Q: The target is a CS domain-containing protein from Dothideomycetidae fungi, and the binder is a 66-residue minibinder.

Target sequence: MEQPTNTTDVKGLKQIVPEVTWAQRSSTTEPEKNHIYMTIVVPDVDKKNLKLDLQPQSLEFTGYSESKKATYHVKMDLFAEIDPAESKINHSTRWIELVMQKKDLNEEYWPRLLKDKQKVHYLKTNFDKWVDEDEQDAVPEDDDYMSRMGGMGAPFRV

Starting design: EDEQYKLRSIKASSKEEAIKIAKEIAEEYKGYEAEYNFVEGEPEVLVVLFEKDGKLPLNVQITILQ

Structure prediction before any mutation:
Amino acid sequence: MEQPTNTTDVKGLKQIVPEVTWAQRSSTTEPEKNHIYMTIVVPDVDKKNLKLDLQPQSLEFTGYSESKKATYHVKMDLFAEIDPAESKINHSTRWIELVMQKKDLNEEYWPRLLKDKQKVHYLKTNFDKWVDEDEQDAVPEDDDYMSRMGGMGAPFRV
Amino acid sequence: EDEQYKLRSIKASSKEEAIKIAKEIAEEYKGYEAEYNFVEGEPEVLVVLFEKDGKLPLNVQITILQ
């Protein structure tokens, strides 16, 4: 294989580019509903042993998967700014889910997740979360908030 | 299975600043158990996980700029 399967590090560490899925919402009035859904599809990553560097217009992830015995890495330059301080994480054995607030309140969707228009092989649409821009008002937003807060009224009490 | 937490990503200009930031947050989160870990393969990244029963954990990612 002439093209290494995303292995780029010369330190002798193998780094694989993870699959990333995403979707979005927009709001001119409610910052917590003006957000990006992102899932980094890497199983069995220790939440204390990962890099998840969120900056206003970029995200860099490095994580070791115990089950895959491999290190995953991706850096994404985003179409526009997010507010890194407002990020919420749902970390499971299958993947890492993020909800990131878009910095600028706007009715219009981002036309793409990444700054660069060129499509990348690792990035897919999260069809479970996806809602077309003109259909946002028909979808309740409460489930996203409850999901991010870990079901404050559910497993939290047990 | 699912572990939910807040994420706070912070840049520090030195290891000394990173430790100072971690201590300031630890004071804010007094009463939480704190676990410190330098990320394997990313020696410039300090992760501090603050946990307390019944509370949403905080994962602090401090990246030390060179």

How does the design sit?

A: The structures and binding outcomes here all come from computation, with nothing measured. The binder's first strand pairs with the target's backbone at S87, I89 and H91, while binder L7 rests against the target's L52, L54 and I89. Binder S9 and Q61 hydrogen-bond to backbone between target L50 and L54. Around them, binder glutamates form salt bridges with the target's K47, K48 and K51.

Q: Would a variant with E to K at binder position 3 and E to P at position 35 be expected to outcompete the starting design?

A: No, it is predicted to lose. In the first strand, K3 keeps the backbone bond to target H91 but gives up the salt bridge to target K47. In the second, P35 loses the bridge to target K48 and finds no steady partner. Lysine adds positive charge near lysines, and proline fits strands poorly, so either could be responsible. The starting design remains the current lead.

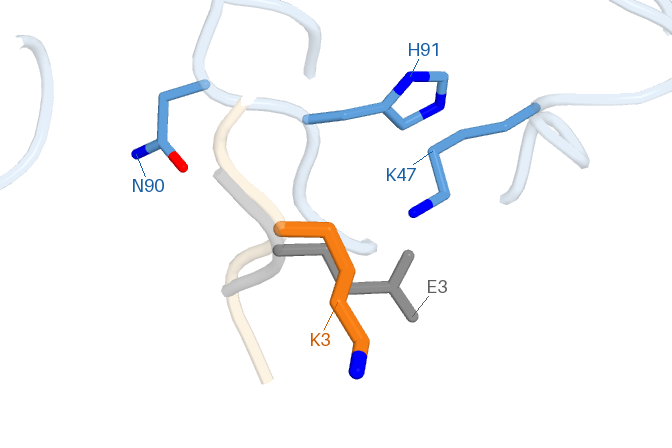
E to K at binder position 3 beside target K47, N90 and H91, with the old side chain gray, the new one orange and target residues blue. These views use one predicted model apiece and draw its polar contacts as dashes; the text counts only contacts that most of the models share.

Q: Is the variant with N to D at position 59 a stronger binder in the predictions?

A: No, it is modelled as weaker. N59, in the fourth strand, hydrogen-bonds to the backbone of target K47, whereas D59 only grazes that residue. Aspartate lacks the amide that can donate to a backbone carbonyl, which may outweigh any attraction to the lysine.

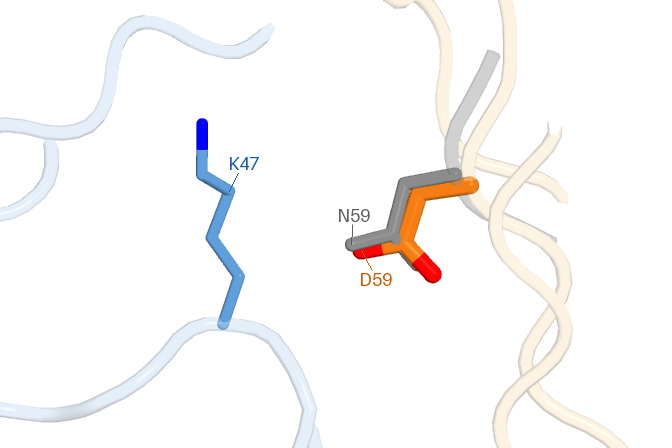
N to D at binder position 59, with target K47.

Q: What's the predicted binding outcome of E to G at position 42?

A: No meaningful shift, so the lead stands. This loop glutamate forms a salt bridge with target K51 and a hydrogen bond with target T62, but also lies near the target's negative E60. Glycine keeps only a faint touch on K51. Losing attraction and repulsion together may roughly cancel out.

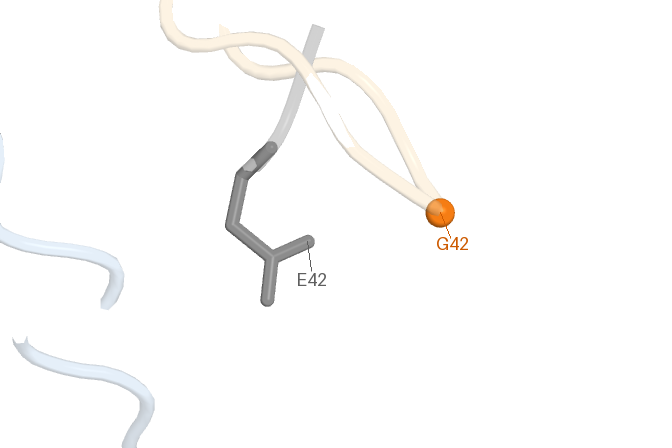
E to G at binder position 42, with the old binder overlaid on the new pose.

Q: Is Q to K at position 61 predicted to be harmful or helpful?

A: Very harmful, apparently. From the fourth strand, Q61 hydrogen-bonds to the backbone of target L50 and L52. With lysine, the binder has no reliable modelled placement. Glutamine's amide can both donate and accept hydrogen bonds, while lysine only donates and brings a charge, so it probably suits this exposed backbone poorly.

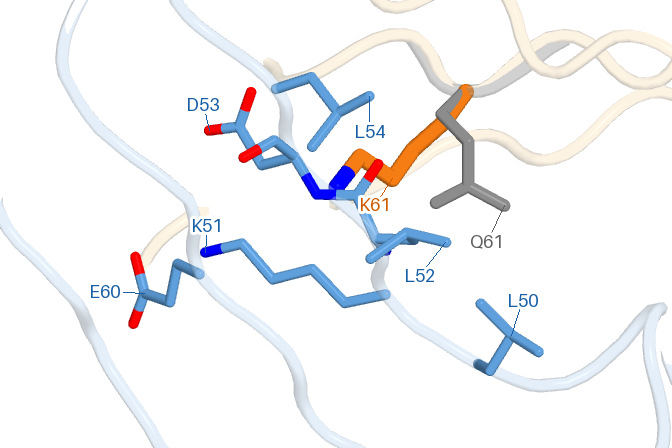
Q to K at binder position 61, overlaid on the earlier pose near target L50 through L54 and E60.

Q: How does L to V at position 49 change predicted binding?

A: It leaves predicted binding as is, and the lead is unchanged. Binder L49, in the third strand, leans on target K47 and K48. The shorter valine reaches only K47, which suggests that the extra reach contributes little.

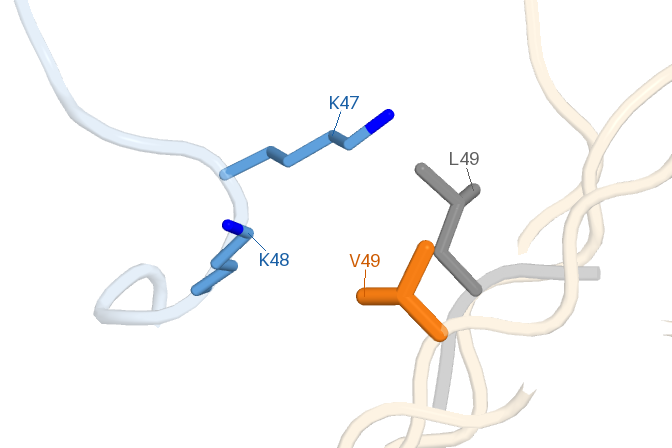
L to V at binder position 49, with target K47 and K48.

Q: If the current lead acquires L to F at position 7, which way would predicted binding move?

A: Sharply downward, most likely. L7 nestles among the target's hydrophobic L52, L54 and I89, and the phenylalanine variant has no dependable docking arrangement. The ring is also hydrophobic, so its bulk and rigid shape are the likelier problem.

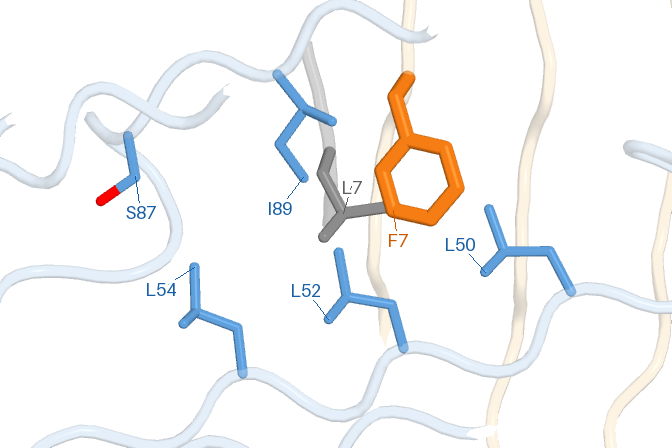
L to F at binder position 7, among target L50, L52, L54, S87 and I89.

Q: Would the variant with V to H at position 39 be expected to beat the current lead?

A: No, it would plausibly lose in the predictions. V39, in the second strand, lies against target N49 and L50, but histidine merely brushes target K48 and N49. Binder N37, V47 and N59 also lose contacts with target K47 or K48. The larger, more polar ring may unsettle this whole patch.

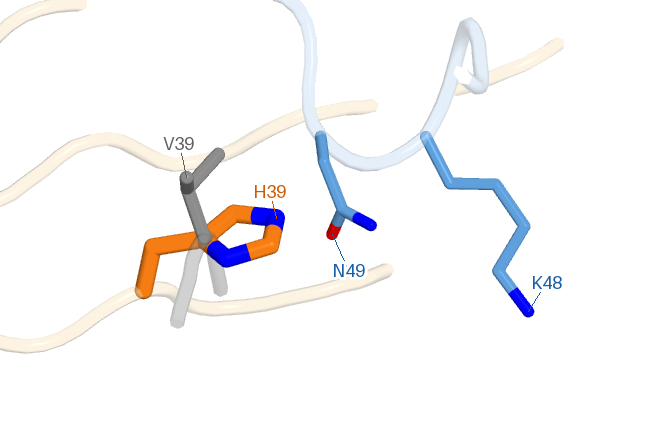
V to H at binder position 39 near target K48 and N49, with the old binder overlaid on the new pose.

Q: Do N to G at position 37 and Q to R at position 61 make a stronger modelled binder?

A: No, a far weaker one is predicted. N37, in the second strand, bonds to the backbone of target K48, and Q61 to that of target L50 and L52. With both amides replaced, no convincing complex emerges. The mutations cannot be separated, though arginine may share lysine's difficulty at position 61.

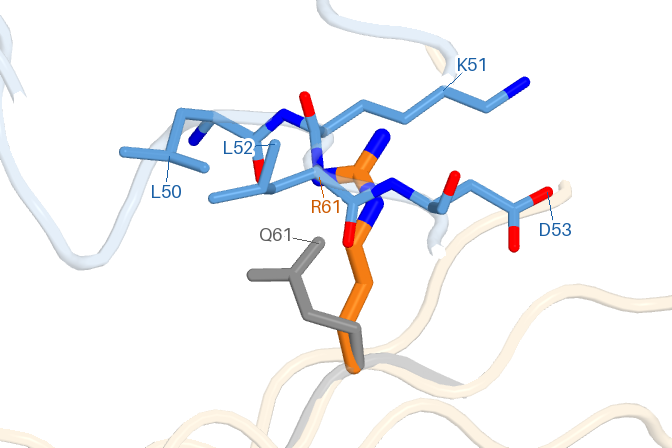
Q to R at binder position 61, overlaid on the earlier pose near target L50, K51, L52 and D53.

Q: What's the computed outcome of S to T at position 9 with Q to M at position 61?

A: A large predicted reduction, with no trustworthy pose. S9, in the first strand, bonds to the backbone of target L52 and L54. Threonine keeps the hydroxyl but adds a methyl that may crowd it, while methionine cannot replace the hydrogen bonding of Q61. Either or both could be at fault.

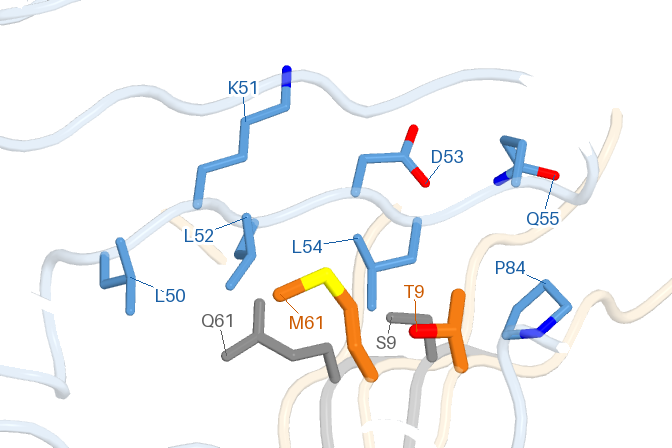
S to T at binder position 9 and Q to M at position 61, with target L50 through Q55 and P84.

Q: Is K to D at binder position 11 harmful or helpful in the models?

A: Neither, apparently, so it is not kept. This first-strand lysine forms a salt bridge with target D53 and touches target Q55. Aspartate instead puts like charges together. Meanwhile, binder E42 and E44 gain bridges to the target's own K11, which might compensate.

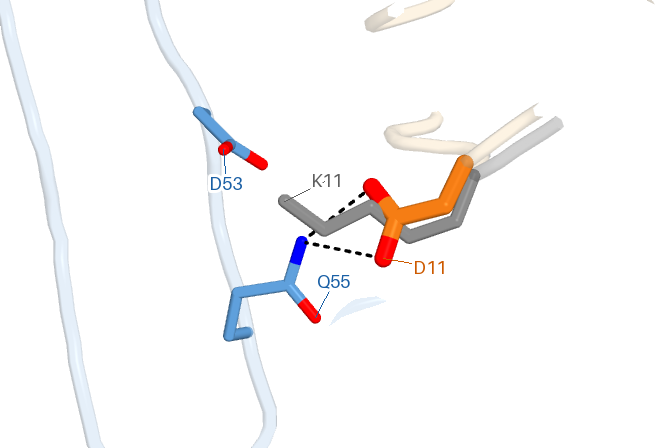
K to D at binder position 11, with target D53 and Q55.

Q: Briefly, what does E to N at position 3 do to predicted binding?

A: Predicted binding stays about level, and the lead holds. Asparagine trades the salt bridge to target K47 for a hydrogen bond, keeps the backbone pairing with target H91 and adds contact there. A negative charge seems unnecessary at this position.

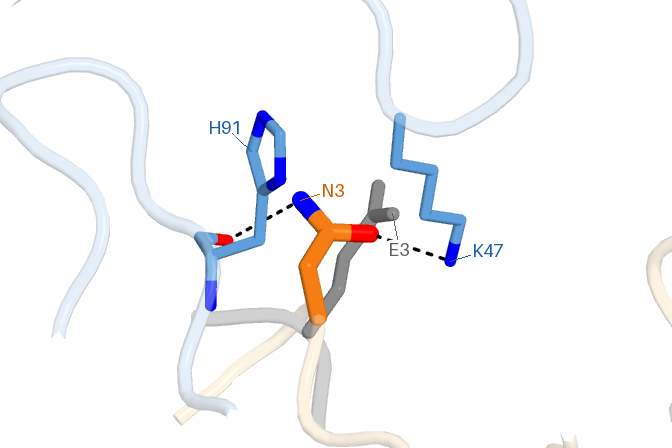
E to N at binder position 3, with target K47 and H91.

Q: Suppose the current lead acquires E to L at position 3. Which way would predicted binding go?

A: Upward, most likely, and this variant becomes the current lead. L3 still lies against target K47 and pairs with the backbone of target H91, but has no salt bridge. Binder E35 also loses its bridge to target K48. Leucine may suit the hydrocarbon stem of K47, though the contacts alone do not explain the gain.

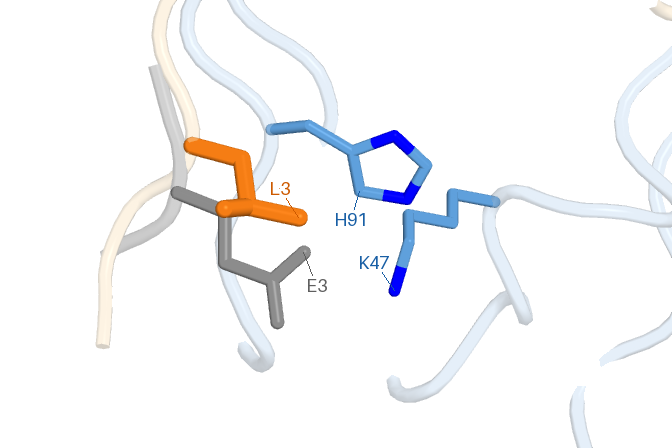
E to L at binder position 3, with target K47 and H91.

Q: Would a variant with L to I at position 7 and N to R at position 37 be predicted to outcompete this lead?

A: No, it is expected to lose. I7 touches target L52, L54 and I89, just as leucine does. R37 keeps a hydrogen bond to target N49 and rests on target K48, but loses the bond to that lysine's backbone. Binder E35 regains its bridge to K48. Isoleucine's branching or arginine's charge beside lysines could explain the drop.

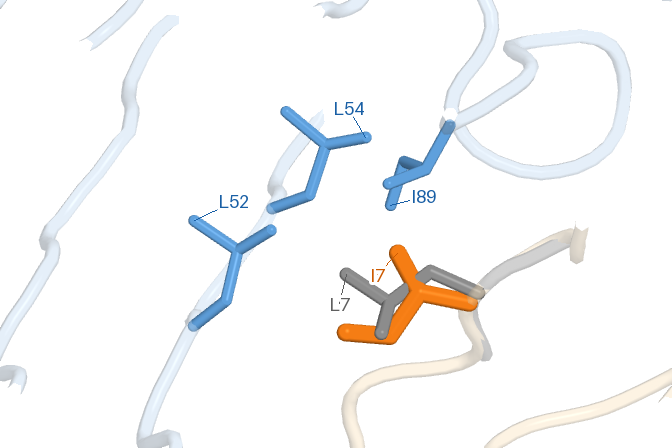
L to I at binder position 7, with target L52, L54 and I89.

Q: Is the variant with S to L at position 9 and V to Y at position 47 a stronger predicted binder?

A: No, it is modelled as far weaker and cannot be placed with confidence. Leucine removes the hydroxyl that bonds to the backbone of target L52 and L54. Tyrosine puts a large ring in the third strand, where binder V47 meets target K48. Both add bulk, and their effects cannot be told apart.

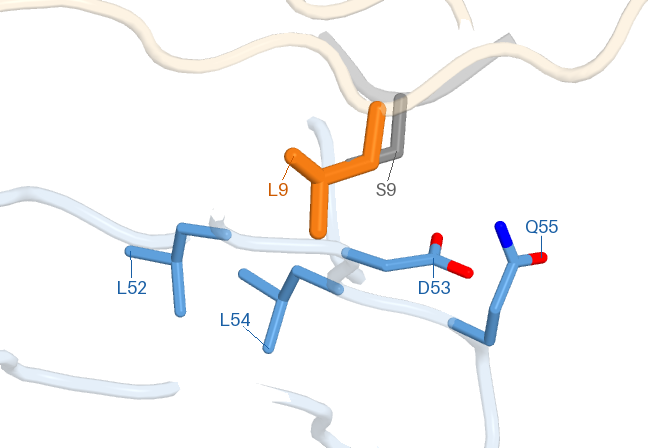
S to L at binder position 9, overlaid on the earlier pose near target L52, D53, L54 and Q55.

Q: What's the predicted outcome of D to S at position 2 with N to W at position 37?

A: A large predicted improvement, making this the current lead. Near the start of the first strand, S2 keeps D2's contact with target S92 but lets go of target N90. W37 exchanges hydrogen bonds to target K48 and N49 for packing against target K47 and K48, and binder E35 gains a bridge to K47. A broad aromatic ring can suit lysine's stem and charge, but neither mutation appears alone, so the credit belongs to the pair.

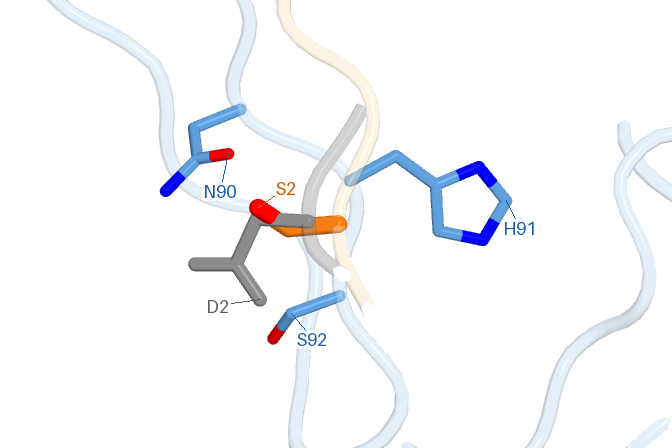
D to S at binder position 2, with target N90, H91 and S92.

Q: Is E to Y at position 35 expected to be harmful or helpful?

A: Strongly harmful, the predictions suggest, so it is dropped. In the current lead, E35 forms salt bridges with target K47 and K48. Tyrosine makes no lasting contact, and the binder shifts on the target. The negative charge probably helps hold this arrangement in place.

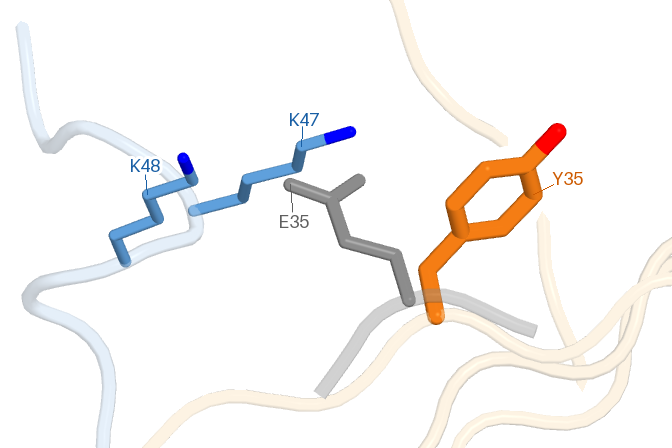
E to Y at binder position 35, with target K47 and K48.

Q: Which design comes out best overall?

A: The one carrying D to S at position 2, E to L at position 3 and N to W at position 37. It is predicted to bind far better than the starting design, with a confidently modelled interface.

Final design: ESLQYKLRSIKASSKEEAIKIAKEIAEEYKGYEAEYWFVEGEPEVLVVLFEKDGKLPLNVQITILQ

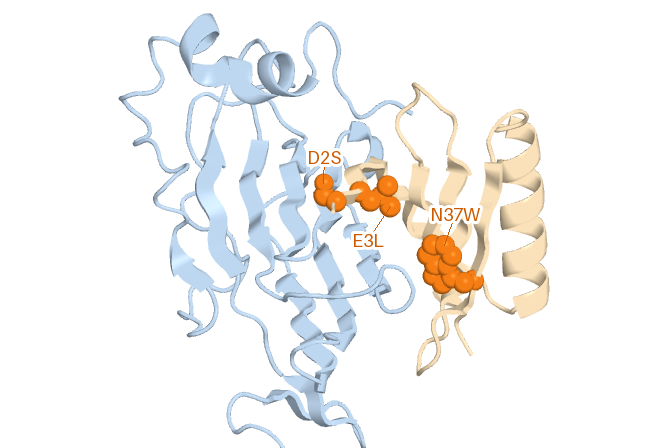
The final complex, with the target pale blue, the binder pale orange and side chains that differ from the start shown as orange spheres.

Q: What does this target want from a binder?

A: The predictions favor a first strand paired with target I89 and H91, with leucine at binder position 7 against target L52 and I89. They favor glutamine at 61 and serine at 9 to hydrogen-bond with backbone around target L52, although position 9 only changes alongside other mutations.

Facing target K47 and K48, they favor glutamate at binder position 35 and tryptophan at 37, the latter supported only together with serine at 2. Leucine is preferred at 3, and a compact valine at 39. Binder positions 11, 42 and 49 tolerate the substitutions tried, so a salt bridge is not always important.

The predictions argue against phenylalanine at 7, histidine at 39, aspartate at 59, and replacing the glutamine at 61 or the glutamate at 35.